The target is a lipocalin-like domain-containing protein, possibly just one domain of it, and the binder is a nanobody.

Target sequence: MKKRITLLSLLFLVATTIISCKKDTTSLKARMMGKWMISKIETTGYTAAETLNDPTKLNGTVTYGSTADYIDFKSNNDDQVELSLKGNRTIGTYTITYEDQFTMDLNDGLNYAAVNSITTTQFQFTSTINNRIKKVYYLTK

Starting nanobody: QLQLVESGGGLVQAGGSMRLSCAASRNIEDFIVGWHRQAPGKQRELVAKILDQAIAYADSVKGRFTISRDNTKNTVYLQMNSLKVEDTAVYYCAAWQLFTTTSYWGQGTQVTVSS

Predicted structure:
Amino acid sequence: MKKRITLLSLLFLVATTIISCKKDTTSLKARMMGKWMISKIETTGYTAAETLNDPTKLNGTVTYGSTADYIDFKSNNDDQVELSLKGNRTIGTYTITYEDQFTMDLNDGLNYAAVNSITTTQFQFTSTINNRIKKVYYLTK
Amino acid sequence: QLQLVESGGGLVQAGGSMRLSCAASRNIEDFIVGWHRQAPGKQRELVAKILDQAIAYADSVKGRFTISRDNTKNTVYLQMNSLKVEDTAVYYCAAWQLFTTTSYWGQGTQVTVSS
């Protein structure tokens, strides 16, 4: 009895150590590629003057979560990104710039994005526009 | 098309409270909805606007006015507290459809604050 339990403990320890030491070598592009549903977007950085002068500019959180709310990072030849918010579609391009960073060229200009977290089912990133407008995207698959 | 109808205006003494309502003819969840006001001889100015949890106020009304919405009634409210004579104006409800330049305006409701 002691001998069998000791052997199982050693095998379990080796298996857990090997799993713990392995790093995910999957590229950011491979992990982020495809269609993600948008649950919410948090916006900061607009000034009071901007919000007063442009009816479309607001700081704060807007919830999404319908099938019309998605972002799709395509792997076609042009690396297109499709953004749909409440059914309004925009087509742009994206470029991986570093291990956890990418850019998006969308209708609001060039977005510099940094990955906050990404798993197979959840993806959160912060996009910065003009060095001050920040949008945090909360995505699910 | 979207129709907006304001109500709740009238005469109130300074320091009093009043609640304006903006009833929409259809669902407005996809619209930024706001209250604007125009006092005699002045340009129209934004008072407050709302989309979901995103809200903005003009500095002149912060802490005194509260914008809110009830999506089940397609209605946006402006609660005005601690009213001042300088709040006297015609108040307009306006809505901007997201991702377009299209806007819709109500006819306005008069608010008169007496000293």

The target site runs from a helix carrying Thr51 and Leu52, through a loop from Asp54 to Gly60, into a strand from Thr61 to Thr63, with Leu85 to Asn88 alongside. Numbering is sequential along each chain, not by an antibody scheme. Every structure and outcome here is computed, and none is measured.

## Design 1: I32D

The binder's Ile32, in CDR1, rests against target Thr56 and Leu58. Aspartate here is expected to reduce affinity sharply. The nanobody can no longer be placed reliably, perhaps because a charge is costly to bury beside leucine.

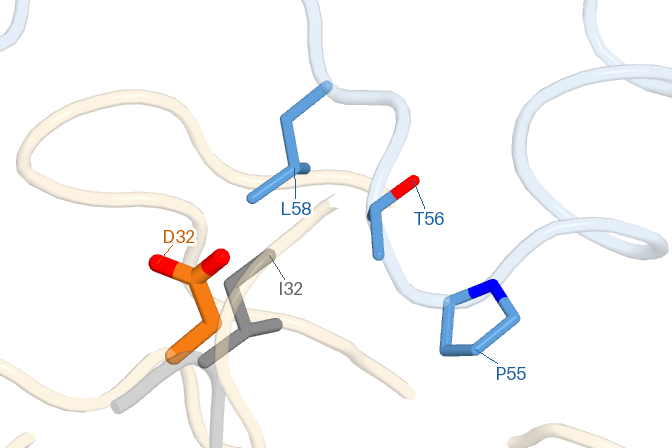
I32D overlaid on the earlier pose near target Pro55, Thr56 and Leu58, with the old side chain gray, the new one orange and target residues blue. Throughout, dashed lines are the polar contacts of just the one model drawn; a bond that most other predictions lack is treated as absent in the text.

## Design 2: I32M+F99R

Ile32 touches target Thr56 and Leu58, while Phe99 in CDR3 lies against target Leu85 and Asn88. The pair ranks worse than the start. Met32 meets target Pro55 and Leu58, Arg99 meets Gly87, and the binder's Lys49 loses its hydrogen bonds to the Pro55 and Lys57 backbone. Either change could be loosening the hold on that loop.

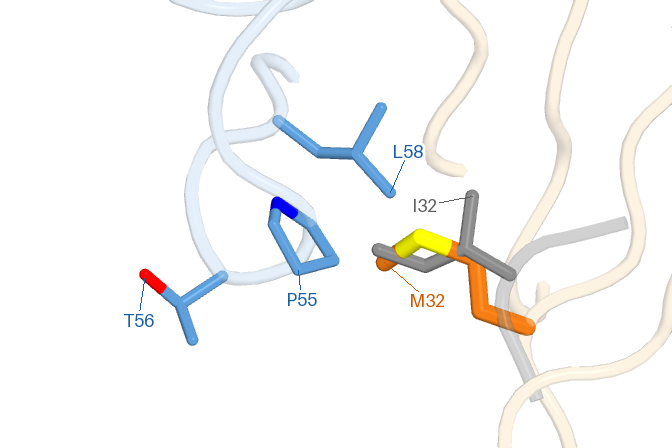
I32M beside target Pro55, Thr56 and Leu58.

## Design 3: D52S

Asp52 in CDR2 touches target Val62 and hydrogen-bonds to the backbone and side chain of Thr63. The serine version is predicted to bind better and becomes the best design so far. Ser52 makes the same contacts, possibly at a lower cost in shedding water than a charged group pays.

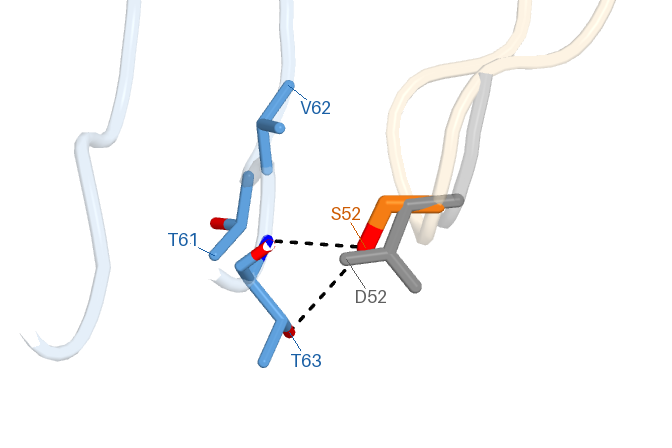
D52S beside target Thr61, Val62 and Thr63.

## Design 4: I32H

Histidine replaces the binder's Ile32 against target Thr56 and Leu58. This design comes out far behind in the prediction. No dependable binding arrangement emerges, suggesting that a polar ring fits this spot poorly.

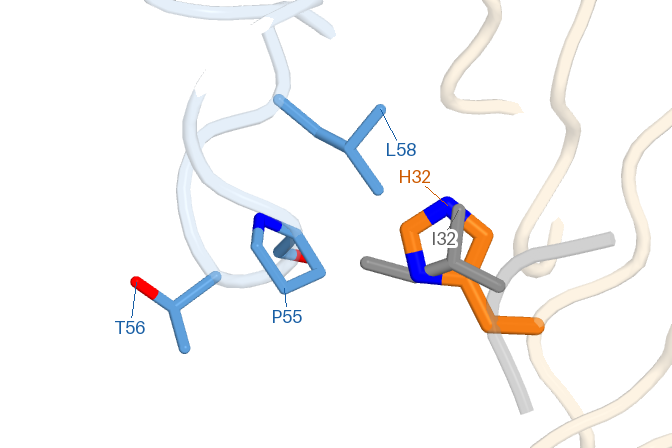
I32H near target Pro55, Thr56 and Leu58.

## Design 5: Q53E

Gln53 in CDR2 lies against target Thr61, and their backbones share a hydrogen bond. The ranking hardly moves, so the change is not kept. Glu53 retains both contacts, although the binder's Ile32 loses touch with target Leu58. A backbone bond probably cares little which of these side chains is present.

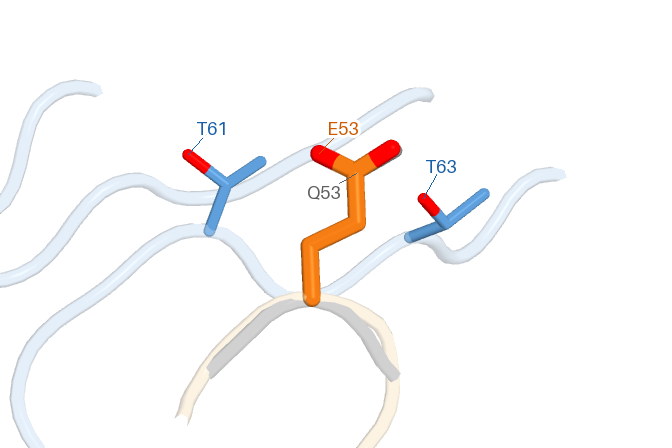
Q53E with target Thr61 and Thr63.

## Design 6: W96Y

Trp96 in CDR3 sits against target Pro55. Tyrosine is expected to enhance affinity and joins D52S in the best design so far. Tyr96 still meets the proline. Binder Gln53 and Gln97 gain hydrogen bonds to target Thr63 and Asn88 respectively, and binder Leu98 reaches Leu85, while Ile32 and Gln53 stop resting on target Leu58 and Thr61. The smaller ring may let the neighboring loops settle more favorably.

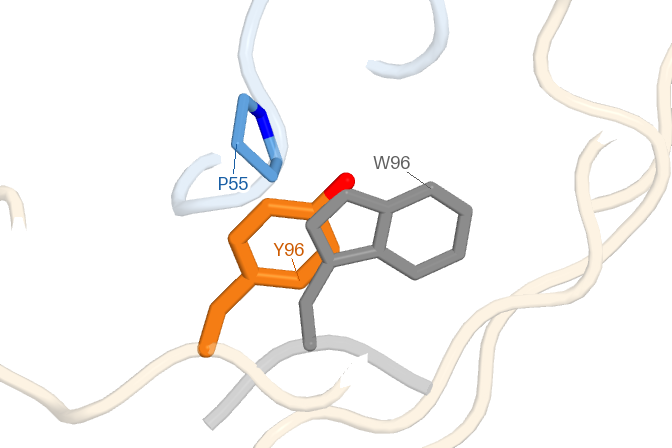
W96Y against target Pro55.

## Design 7: D30E+I32S

In CDR1, Asp30 touches target Lys86 and Ile32 touches target Thr56. The result ranks far worse than the best design so far. Its placement on the target is uncertain. Losing the nonpolar isoleucine is a plausible cause, but D30E may contribute.

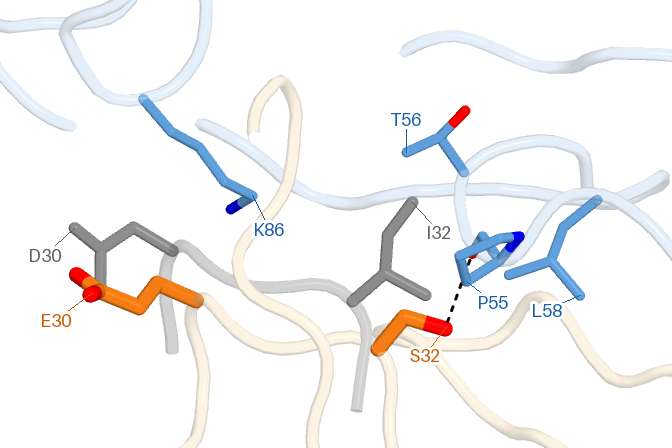
D30E+I32S with target Pro55, Thr56, Leu58 and Lys86.

## Design 8: T101R

Thr101 in CDR3 has no consistent contact with the target. The arginine version is expected to be a weaker binder. Arg101 finds no steady partner either, but binder Gln97 loses its hydrogen bond to target Asn88, and Leu98 leaves target Leu85 and Asn88. An indirect shift of CDR3 may outweigh a new salt bridge from binder Asp30 to target Lys86.

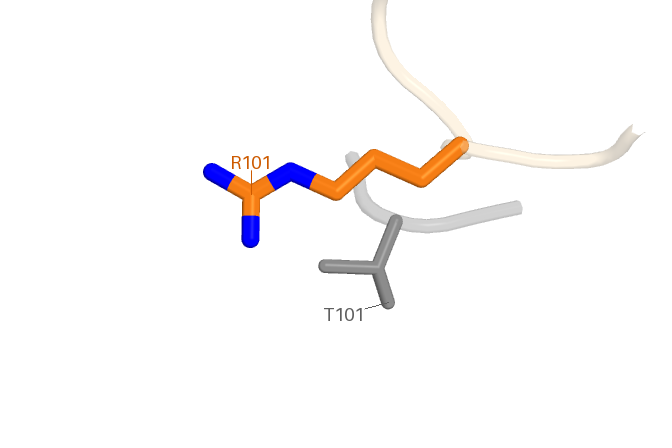
T101R, with no target residue near enough to draw.

## Design 9: Q53E+F99A

The binder's Gln53 hydrogen-bonds to target Thr63 and the Thr61 backbone. Its Phe99 now spreads across target Leu83, Leu85, Asn88, Arg89, Thr90 and Asn107. This design comes out ahead in the prediction, and both changes are carried forward.

Glu53 keeps the backbone bond and rests on Thr61, losing the Thr63 bond, while Ala99 touches only target Gly87. Binder Asp30 gains a salt bridge to Lys86, and Tyr96 and Leu98 reach target Thr56, as Gln97 and Leu98 give up contacts around target Leu85 and Asn88. Removing the ring may let CDR3 reseat. Q53E alone was neutral, which points toward F99A, but that comparison predates W96Y.

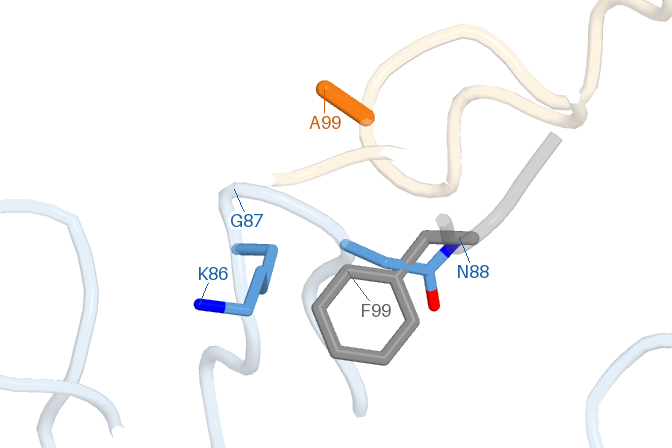
F99A near target Lys86, Gly87 and Asn88, with the old binder overlaid on the new pose.

## Design 10: I55F+L98Y

Ile55 in CDR2 pairs its backbone with target Asn59. Leu98 in CDR3 touches target Thr56 and Lys86, and its backbone hydrogen-bonds to Asn88. Together the changes are expected to reduce affinity greatly. Phe55 keeps the pairing, but Tyr98 lies on Leu85 and Lys86, without the Thr56 contact or Asn88 bond. Despite new packing elsewhere, binder Lys49 loses backbone bonds to target Pro55 and Lys57. Added bulk at either position may displace that loop.

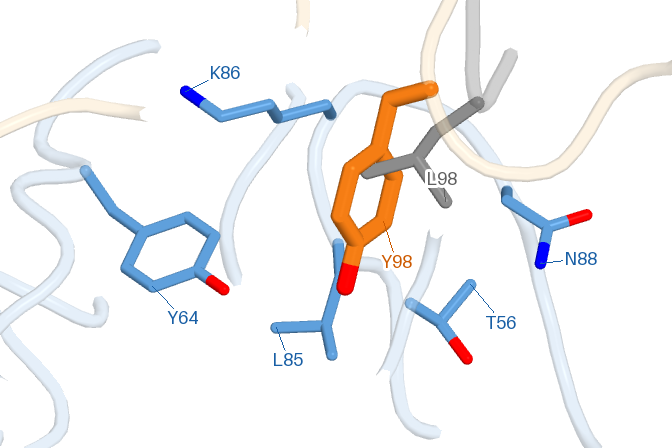
L98Y among target Thr56, Tyr64, Leu85, Lys86 and Asn88.

## Design 11: I32V+S52D

The binder's Ile32 touches target Leu58, and its Ser52 lies against Val62 and Thr63, bonding to the latter's backbone. The pair is predicted to bind worse. Val32 only grazes target Pro55 and Leu58, while Asp52 adds a bond to the Thr63 side chain. Binder Lys49 loses its Pro55 bond and Tyr96 its Thr56 contact. Thinner packing, the restored charge or both could be responsible.

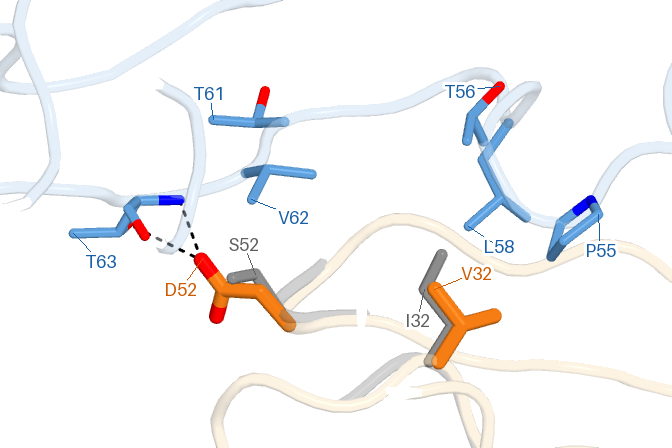
I32V+S52D with target Pro55, Thr56, Leu58 and Thr61 to Thr63.

## Design 12: T101R

In the best design so far, Thr101 just brushes target Asn88. This time arginine leaves predicted affinity about level, and it is not kept. Arg101 also only brushes Asn88. The CDR3 contacts it disturbed earlier are already gone, which may explain the different result.

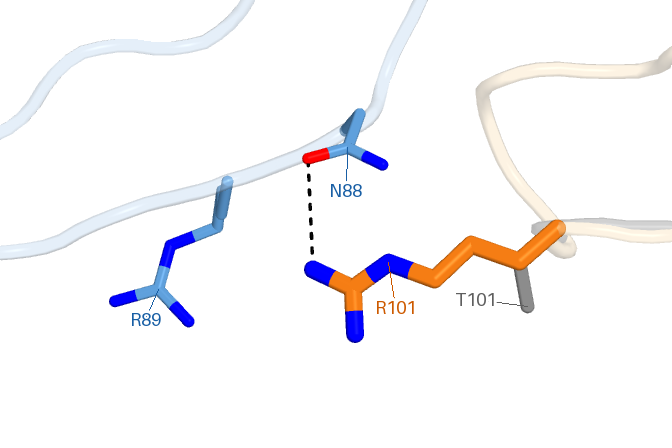
T101R near target Asn88 and Arg89.

## Design 13: S52D

The binder's Ser52, which touches target Val62 and Thr63 and bonds to the Thr63 backbone, now changes alone. The design ranks worse. Asp52 keeps those contacts and adds a hydrogen bond to the Thr63 side chain, so contacts do not explain the drop. As in design 3, a partly buried charge may cost more than it returns.

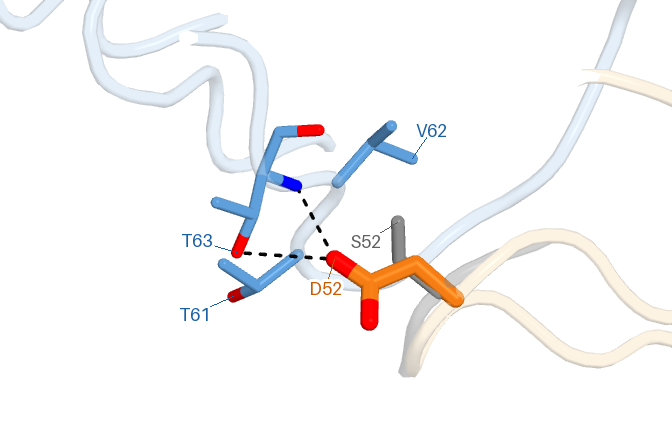
S52D beside target Thr61, Val62 and Thr63.

## Design 14: L98R

The binder's Leu98 sits against target Thr56 and Lys86, with its backbone bonded to Asn88. With arginine, the nanobody is expected to be a much weaker binder. Arg98 keeps the bond but moves onto Leu85 and Asn88. Its positive charge is probably unwelcome beside Lys86, and leucine's compact packing is lost.

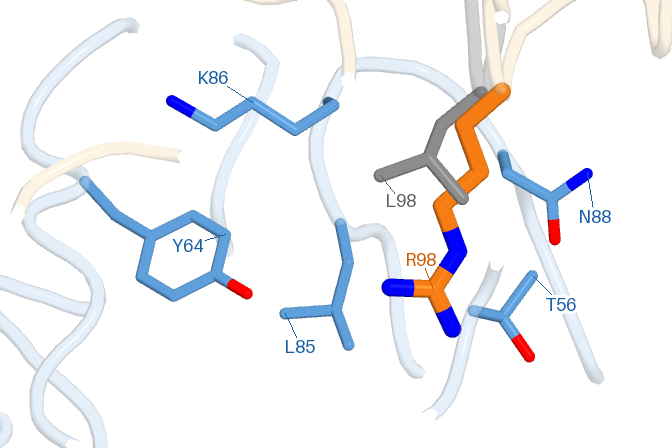
L98R among target Thr56, Tyr64, Leu85, Lys86 and Asn88.

## Design 15: I32L

The binder's Ile32, resting on target Leu58, becomes its isomer. This comes out behind in the prediction. Leu32 touches target Pro55 instead, and binder Tyr96 and Leu98 both lose Thr56. Branching appears to matter here as well as nonpolar character.

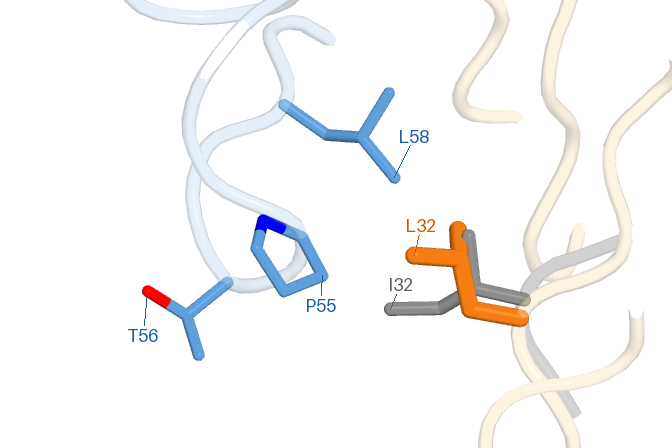
I32L beside target Pro55, Thr56 and Leu58.

## Design 16: K49E+E53S

Lys49 in CDR2 hydrogen-bonds to the backbone of target Thr51, Asp54, Pro55 and Lys57, and touches Thr51 and Leu58. Binder Glu53 pairs with and rests on target Thr61. The design is predicted to bind far worse, and no reliable complex emerges. Glutamate cannot donate hydrogen bonds to backbone carbonyls as lysine does, making K49E the likelier cause, though it is not isolated.

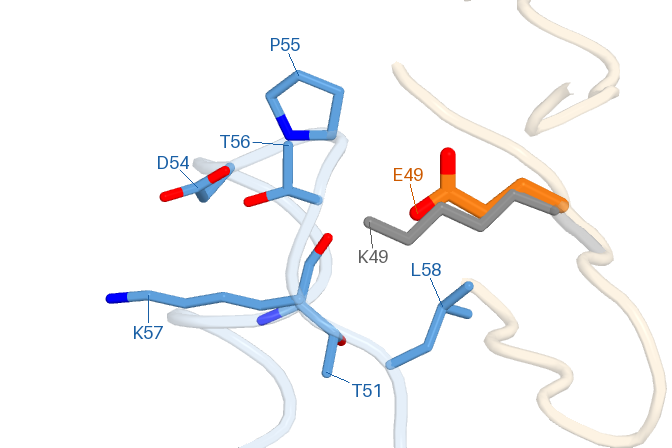
K49E overlaid on the earlier pose, with target Thr51 and Asp54 to Leu58.

## Design 17: A54K

Ala54 in CDR2 nestles against target Leu58 and Gly60, pairing its backbone with Thr61. Lysine ranks far worse. The modelled binding position becomes uncertain, probably because a long, charged side chain has no room where the backbones run so close.

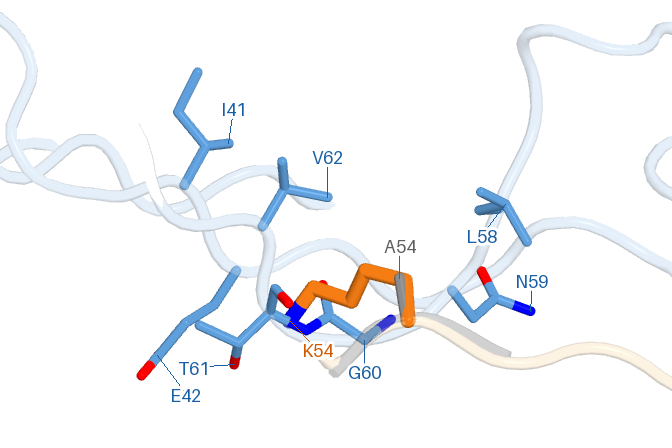
A54K overlaid on the earlier pose, with target Ile41, Glu42 and Leu58 to Val62.

## The final design and what the target wants

The best overall is design 9, carrying D52S+Q53E+W96Y+F99A. It is predicted to bind far better than the start, with a confidently modelled interface.

Final nanobody: QLQLVESGGGLVQAGGSMRLSCAASRNIEDFIVGWHRQAPGKQRELVAKILSEAIAYADSVKGRFTISRDNTKNTVYLQMNSLKVEDTAVYYCAAYQLATTTSYWGQGTQVTVSS

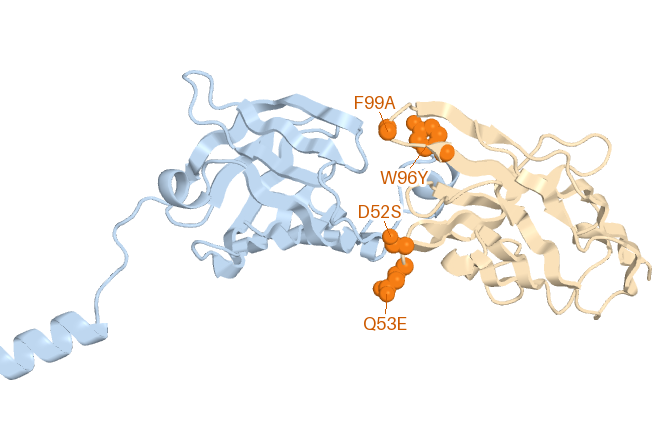
The final complex, with the target pale blue, the binder pale orange and side chains that differ from the start as orange spheres.

The predictions favor a CDR2 whose backbone at positions 53 to 55 pairs with target Asn59 and Thr61. That stretch does best with a small alanine at 54 and neutral serine rather than aspartate at 52, while 53 accepts glutamine or glutamate. For the target's Asp54 to Leu58 loop, they favor binder Lys49 as a hydrogen-bond donor and the particular nonpolar shape of Ile32.

In CDR3, the preferred combination is Tyr96 on target Pro55, Leu98 against target Thr56 and Lys86, and a small Ala99, with no gain from arginine at 101. The predictions argue against polar residues at binder position 32, long charged ones at 54 and 98, and probably charge reversal at 49.